Mutating a minibinder against a ketosteroid isomerase-like protein

The target is a ketosteroid isomerase-like protein from Acetobacteraceae.

Target sequence: MSNLPIPAADAATRAEILDWLDRFAACVREVDFRSAYPFWHDDIVIFGTYQELVRSRLAWTDTQWSNVWPRTKEFRFDLANTEVLASADGAMAVAVTPWTSIGWNPDGSEFDRPGRATIVLQKQPDGRWVGVHSHMSLGRGVPQDSHGNRPVKAR

Starting binder: MSFFAGFTKEELEEIKQEMLELFSEMLRFIEENAPPGDEEADELFDAIFALHREFREMMDELIEAADQ

A model of the two together, with the target as the first chain:
Amino acid sequence: MSNLPIPAADAATRAEILDWLDRFAACVREVDFRSAYPFWHDDIVIFGTYQELVRSRLAWTDTQWSNVWPRTKEFRFDLANTEVLASADGAMAVAVTPWTSIGWNPDGSEFDRPGRATIVLQKQPDGRWVGVHSHMSLGRGVPQDSHGNRPVKAR
Amino acid sequence: MSFFAGFTKEELEEIKQEMLELFSEMLRFIEENAPPGDEEADELFDAIFALHREFREMMDELIEAADQ
């Protein structure tokens, strides 16, 4: 018995997911919670870095985004090295994506802060992609804490 | 006098979860009725988010104290 091939997304779906990743990363760089919020389903299920399993977009924003985005900078997905899988009906996609960012030590010096993510997305009836799961982790040996203090974008 | 003095840790966790759901509904209402960039909706979003954070921080302190 042999396995089915890996369900790589077709070119159109891949392009949509890469665009989604790029646009979400821009919100992270701007610390723009309001613009980032509709990228994700209200009832997401996600691994946080400060709590166990998180089952709420608001809880995730309040804990993860609030504790990470202001304390780092230059968050970018490595789009060229991103793999995108999709379900047969095109309604679900998975992005397996390395990313980079910059952290700050307590003395204000910078350090490279790379990581990786698995992001699961669901296509909505109106054609938008919405994140329903995310699991992000830092690269090996990267310090957990970062000491930046960039403001959350105010409206 | 503390409104929360008579609650157990488990009751405080339940209150925290119930309020999270209510705040989530308020933010979802804003999201469904205005895209980012609408000044009044964005200001309301920020105010509700900030209030949720204050409430959640208070609950975390109470839950920690109840665990002692």

Every structure and binding outcome here is a computational prediction, not a measurement.

The first variant changes binder Leu27 to Trp and Asp46 to Pro. Leu27 rests against target Tyr37 and Leu58, while Asp46 hydrogen-bonds to the backbone of target Arg155. Introducing these mutations greatly decreases predicted affinity. No reliable binding pose emerges. Tryptophan may be too bulky, and proline may disrupt the second helix. The starting binder remains the parent sequence.

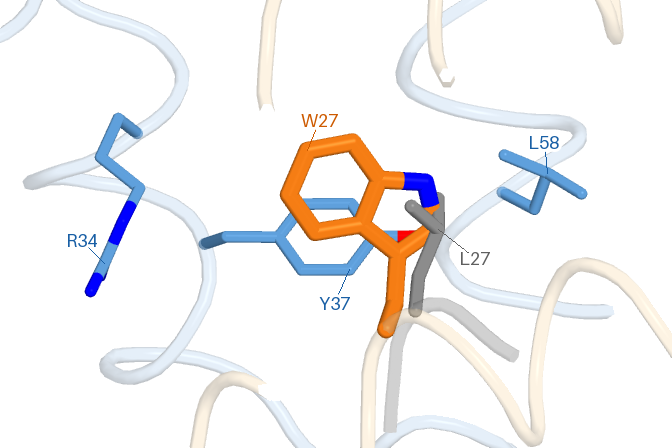
Leu27 to Trp near target Arg34, Tyr37 and Leu58, with the old side chain gray, the new one orange and target residues blue. Here and below, any dashes link polar atoms that lie close in one sampled model; the text counts only contacts that most of the models share.

Next come Pro36 to Ala and Asp42 to Tyr. The loop proline lies against target Arg34 and Ser35, and binder Asp42 forms salt bridges with target Arg34 and Arg155. Bearing these substitutions, the binder is predicted to bind less strongly. The pose shifts, Ala36 loses steady contact and Tyr42 only grazes target Arg34. Both loop packing and charge pairing are lost, and either could matter.

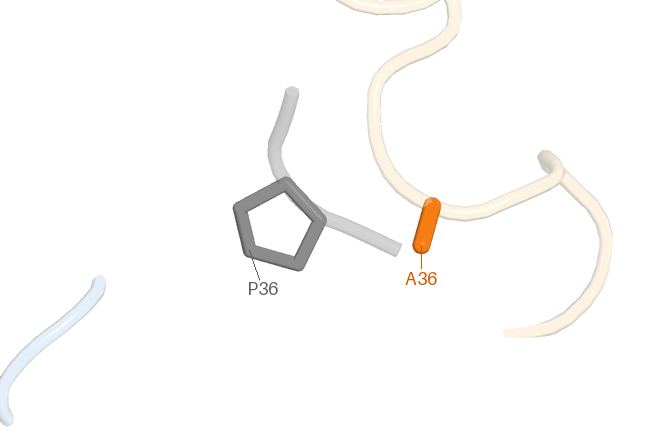
Pro36 to Ala, with the old binder overlaid on the new pose and no target residue close enough to draw.

Pro36 to Val is paired with Arg53 to Thr, replacing that same proline and an arginine salt-bridged to target Asp62. On this prediction, the pair would make binding weaker. The binder shifts, and neither new residue keeps steady contact. Threonine, short and uncharged, cannot replace the salt bridge, which may explain the loss.

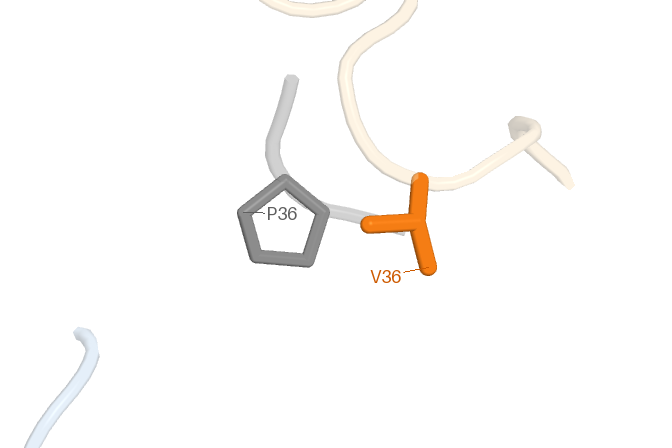
Pro36 to Val, with the old binder overlaid on the new pose and no target residue within drawing range.

Leu27 to Ile and Phe45 to Ile alter two neighbors of target Tyr37, with Phe45 also meeting target Arg34. Introduced into this binder, they are a predicted setback. In a shifted pose, Ile27 loses target Leu58 and Ile45 loses target Tyr37. Hydrophobicity alone seems insufficient, as shape and reach also count.

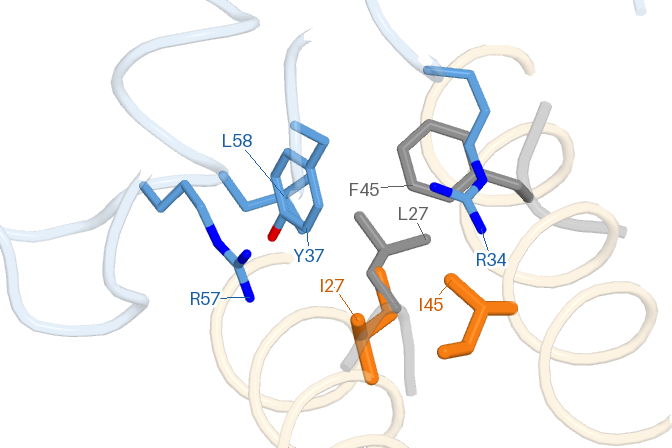
Leu27 to Ile and Phe45 to Ile near target Arg34, Tyr37, Arg57 and Leu58.

His52 to Arg and Arg53 to Asn change two partners of target Asp62. His52 hydrogen-bonds to it and also touches target Leu58. These mutations decrease predicted affinity. Arg52 makes a salt bridge with target Asp62, but Asn53 makes none, and the pose shifts, separating binder Leu20 from target Leu58 and Ala59. The relocated charge apparently cannot offset the lost packing.

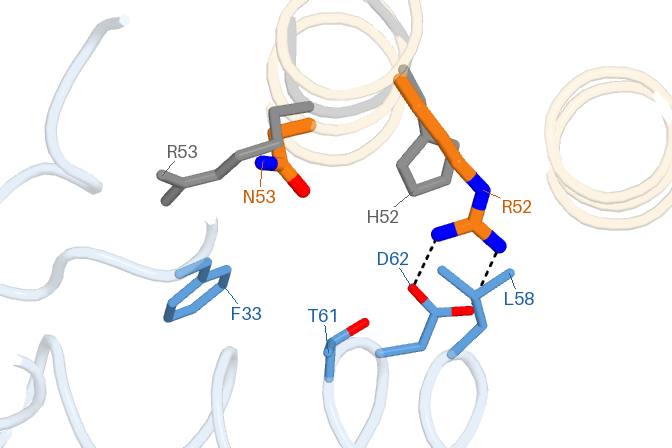
His52 to Arg and Arg53 to Asn near target Phe33, Leu58, Thr61 and Asp62, with the old binder overlaid on the new pose.

The next variant carries Glu31 to Trp, Gly37 to Glu and Phe45 to Trp. Glu31 touches target Pro38 and pairs with target Arg57, Gly37 skims target Arg155, and Phe45 meets target Arg34 and Tyr37. The binder is expected to bind far less strongly. Its placement becomes uncertain, perhaps because two tryptophans crowd the surface around target Tyr37.

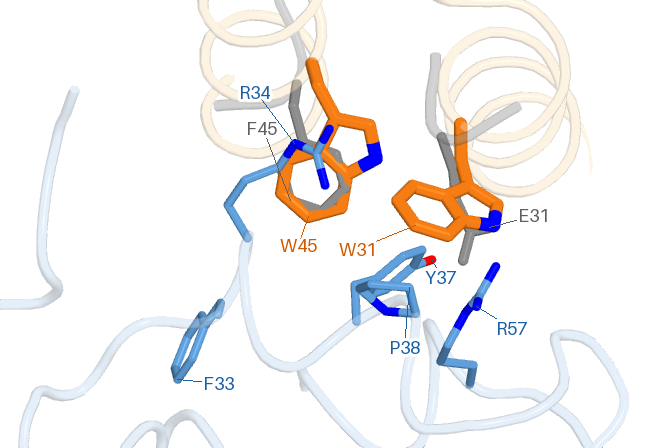
Glu31 to Trp and Phe45 to Trp near target Phe33, Arg34, Tyr37, Pro38 and Arg57.

Glu31 to Arg and Glu43 to Lys reverse the charges facing target Arg57 and, more loosely, Arg155. On this prediction, binding would be much weaker. No dependable pose is found, plausibly because the target's arginines repel the new positive charges.

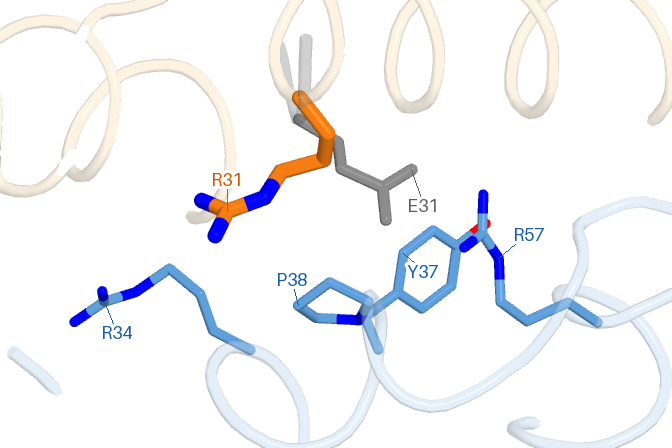
Glu31 to Arg near target Arg34, Tyr37, Pro38 and Arg57.

Glu11 to Gln, Asp46 to Met and His52 to Tyr follow. Glu11 has no steady contact, Asp46 bonds to the backbone of target Arg155, and His52 meets target Leu58 and Asp62. Together they are a large predicted improvement. Gln11 stays off the interface, while Met46 lightly brushes target Phe33, Arg34 and Val152 through Arg155. Tyr52 keeps both neighbors without the hydrogen bond, and binder Asp42 adds packing against target Arg34. Broader nonpolar coverage may outweigh the lost hydrogen bonds, though no mutation can be credited alone. This becomes the parent sequence.

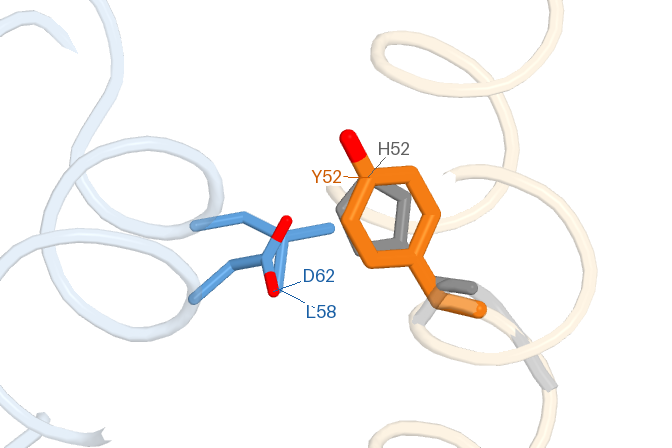
His52 to Tyr beside target Leu58 and Asp62.

The next mutations are Ile30 to Leu, Phe49 to Val and Tyr52 to Gln. Ile30 grazes target Arg34, Phe49 spans target Phe33, Leu58, Thr61 and Asp62, and Tyr52 shares the last two sites but for Thr61, touching Leu58 and Asp62. Introducing them sharply lowers predicted affinity. Gln52 keeps its neighbors, but Leu30 loses contact, Val49 only just reaches target Thr61, and binder Leu20 comes away. Valine is probably too small for this central position.

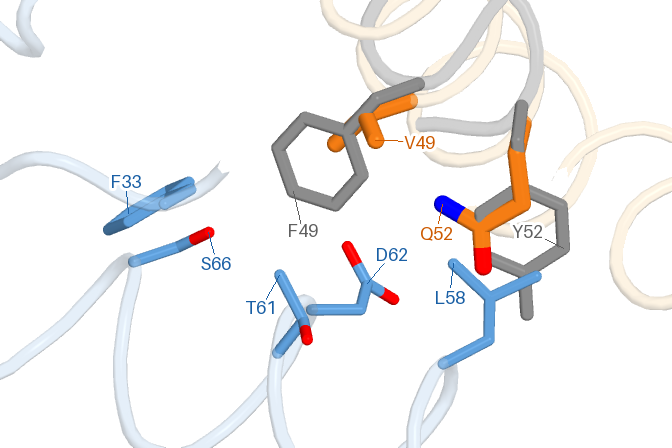
Phe49 to Val and Tyr52 to Gln near target Phe33, Leu58, Thr61, Asp62 and Ser66.

Arg28 to Asp and Glu31 to Ser replace the salt-bridge partners of target Asp42 and Arg57, respectively. So substituted, the binder is predicted to bind less strongly. Asp28 takes over the bridge to target Arg57 but sits near the like charge of target Asp42, and Ser31 makes only faint contacts. Repulsion and thinner packing are likely causes.

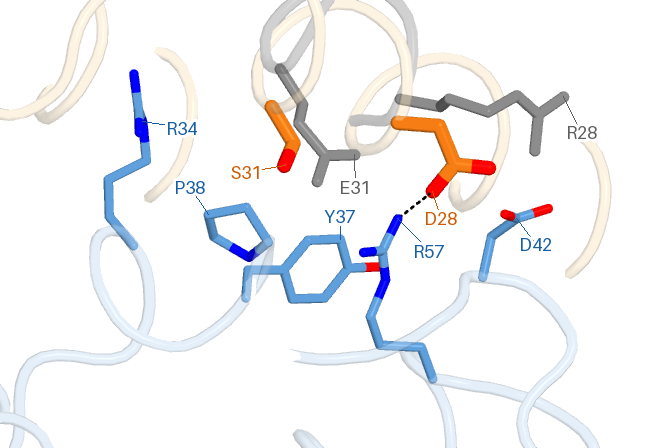
Arg28 to Asp and Glu31 to Ser near target Tyr37, Pro38, Asp42 and Arg57.

Glu31 to Gln and Asp42 to Asn neutralize the binder acids paired with target Arg57, Arg34 and Arg155. On this prediction, binding would be about the same, so the parent sequence stays. Gln31 hydrogen-bonds to target Arg57 and packs more widely, while Asn42 hydrogen-bonds to target Arg34, although the binder's loop loses contacts. Similarly sized amides can apparently stand in for these acids.

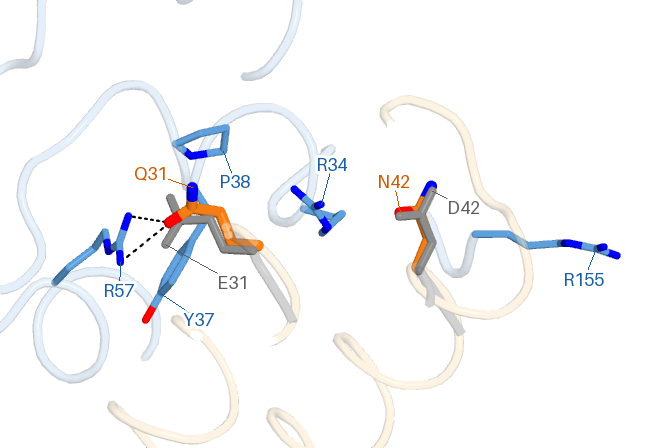
Glu31 to Gln and Asp42 to Asn near target Arg34, Tyr37, Pro38, Arg57 and Arg155.

Leu20 to Glu, Ala34 to Leu and Arg53 to Asn come together. Leu20 covers target Ser56, Leu58 and Ala59, Ala34 makes a backbone hydrogen bond to target Arg34, and Arg53 pairs with target Asp62. They are a major predicted setback. Glu20 and Asn53 hydrogen-bond to target Ser56 and Asp62, respectively, and Leu34 loses contact. A charge probably suits the largely nonpolar patch at position 20 poorly.

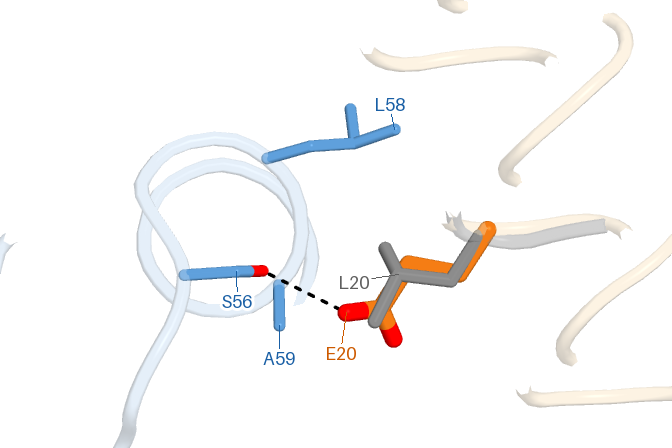
Leu20 to Glu near target Ser56, Leu58 and Ala59.

Leu27 to Pro and Arg56 to Pro replace a residue lying against target Tyr37 and Leu58 and one salt-bridged to target Asp62. Introducing them greatly reduces predicted affinity. Pro27 retains its neighbors, but Pro56 loses the bridge and binder Leu20 detaches. Proline lacks a backbone NH and likely distorts both helices.

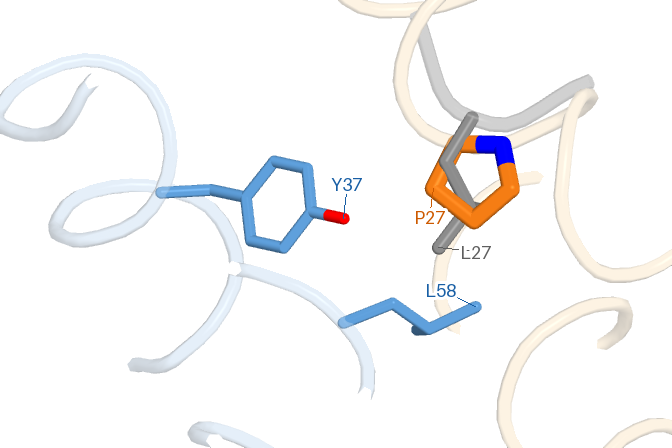
Leu27 to Pro beside target Tyr37 and Leu58.

Next are Phe23 to Leu, Leu27 to Ala and Met46 to Arg. Phe23 skims target Leu58, Leu27 meets target Tyr37 and Leu58, and Met46 lies loosely along the target's C-terminal tail. This binder is expected to bind far less strongly. Leu23 and Ala27 keep the same neighbors and Arg46 bonds to the backbone of target Ala154, but binder Leu20 loses its contacts. Smaller side chains may underfill the interface, and Arg46 brings positive charge near target arginines.

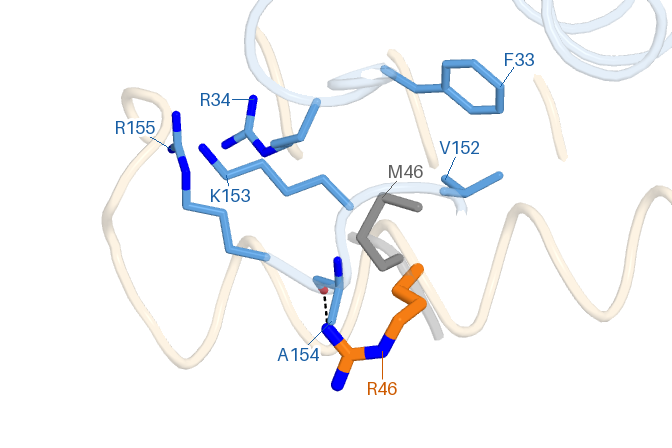
Met46 to Arg near target Phe33, Arg34 and Val152 through Arg155.

Arg28 to His and Arg56 to Ile replace the partners of target Asp42 and Asp62. On this prediction, they would make binding weaker. Both new residues make only glancing contact, suggesting that at least one of the lost salt bridges matters.

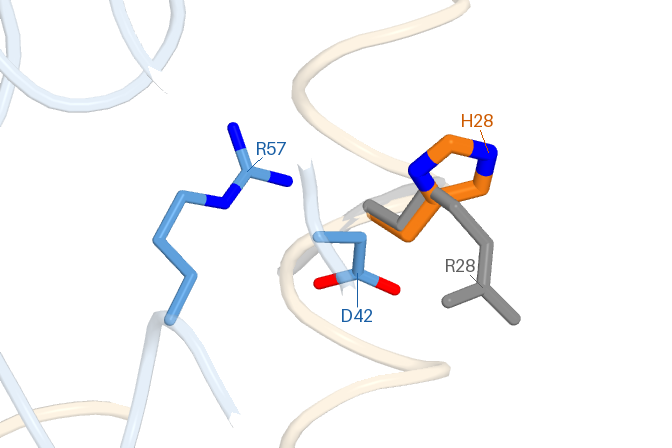
Arg28 to His near target Asp42 and Arg57.

Leu27 to Phe, Ile30 to Ala and Phe49 to Glu alter two neighbors of target Leu58 and, at position 30, a slight contact with target Arg34. They are a severe predicted setback. The binder has no trustworthy pose. Glu49 would put an acid between hydrophobic residues and target Asp62, a plausible but unisolated cause.

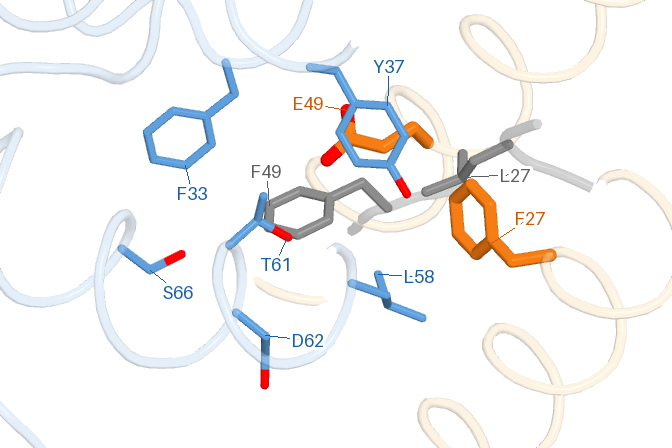
Leu27 to Phe and Phe49 to Glu near target Phe33, Tyr37, Leu58, Thr61 and Asp62.

Ala34 to Phe and Pro36 to Val change the loop that contacts target Arg34 and Ser35. Introducing them increases predicted affinity. Phe34 keeps the backbone hydrogen bond, Val36 keeps the proline's contacts, and binder Met46 settles against target Arg155. These small differences do not clearly explain the gain, but Val36 evidently fits here, unlike in the earlier variant with Thr53. This becomes the parent sequence.

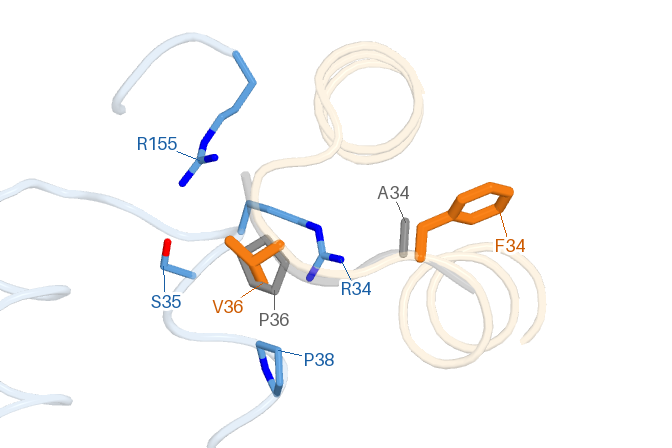
Ala34 to Phe and Pro36 to Val near target Arg34, Ser35, Pro38 and Arg155.

Glu13 to Leu and Phe49 to Leu change a residue without steady contact and the central aromatic. The binder is predicted to bind with about unchanged strength, and the parent sequence stays. Leu13 remains off the interface. Leu49 holds target Phe33 and Thr61 but loses Leu58 and Asp62, while binder Arg53 gains a hydrogen bond to target Ser66. Leucine seems large enough where valine may not be.

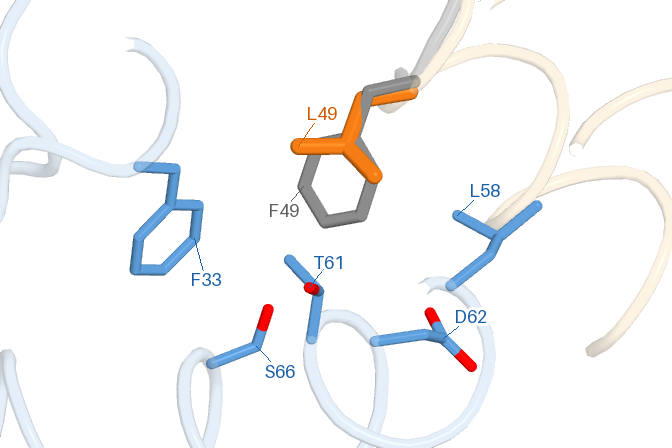
Phe49 to Leu near target Phe33, Leu58, Thr61, Asp62 and Ser66.

Gly6 to Ser and Phe7 to Met alter loop residues with no steady target contact. On this prediction, binding would be essentially no different. The new residues also stay clear of the target, which likely explains the result, and neither is kept.

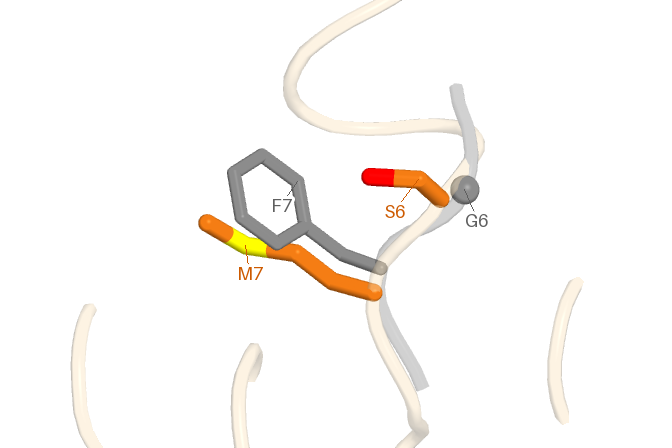
Gly6 to Ser and Phe7 to Met, with no target residue close enough to draw.

The best design carries Glu11 to Gln, Ala34 to Phe, Pro36 to Val, Asp46 to Met and His52 to Tyr. It has a confidently modelled interface and is predicted to bind far better than the starting binder.

Final sequence: MSFFAGFTKEQLEEIKQEMLELFSEMLRFIEENFPVGDEEADELFMAIFALYREFREMMDELIEAADQ

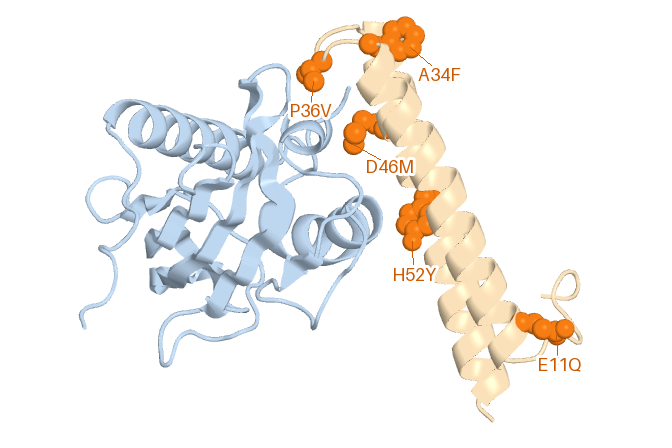
The final complex, with the target pale blue, the binder pale orange and side chains that differ from the start as orange spheres.

Although every mutation was tested alongside others, the predictions favor a hydrophobic center around target Phe33, Tyr37 and Leu58. The binder supplies it with leucines at 20 and 27, Phe45, Phe or Leu at 49, and Tyr52. Met46 suits the target's tail, and Phe34 with Val36 suits the loop against target Arg34 and Ser35.

Around that center, the predictions favor binder Arg28 opposite target Asp42, and binder Arg53 and Arg56 opposite target Asp62. Binder positions 31 and 42 suit acids or their amides, which face the target's arginines. They disfavor proline within the helices, charges at 20 or 49, much smaller or bulkier residues in the hydrophobic center, and positive charges facing target Arg34, Arg57 or Arg155.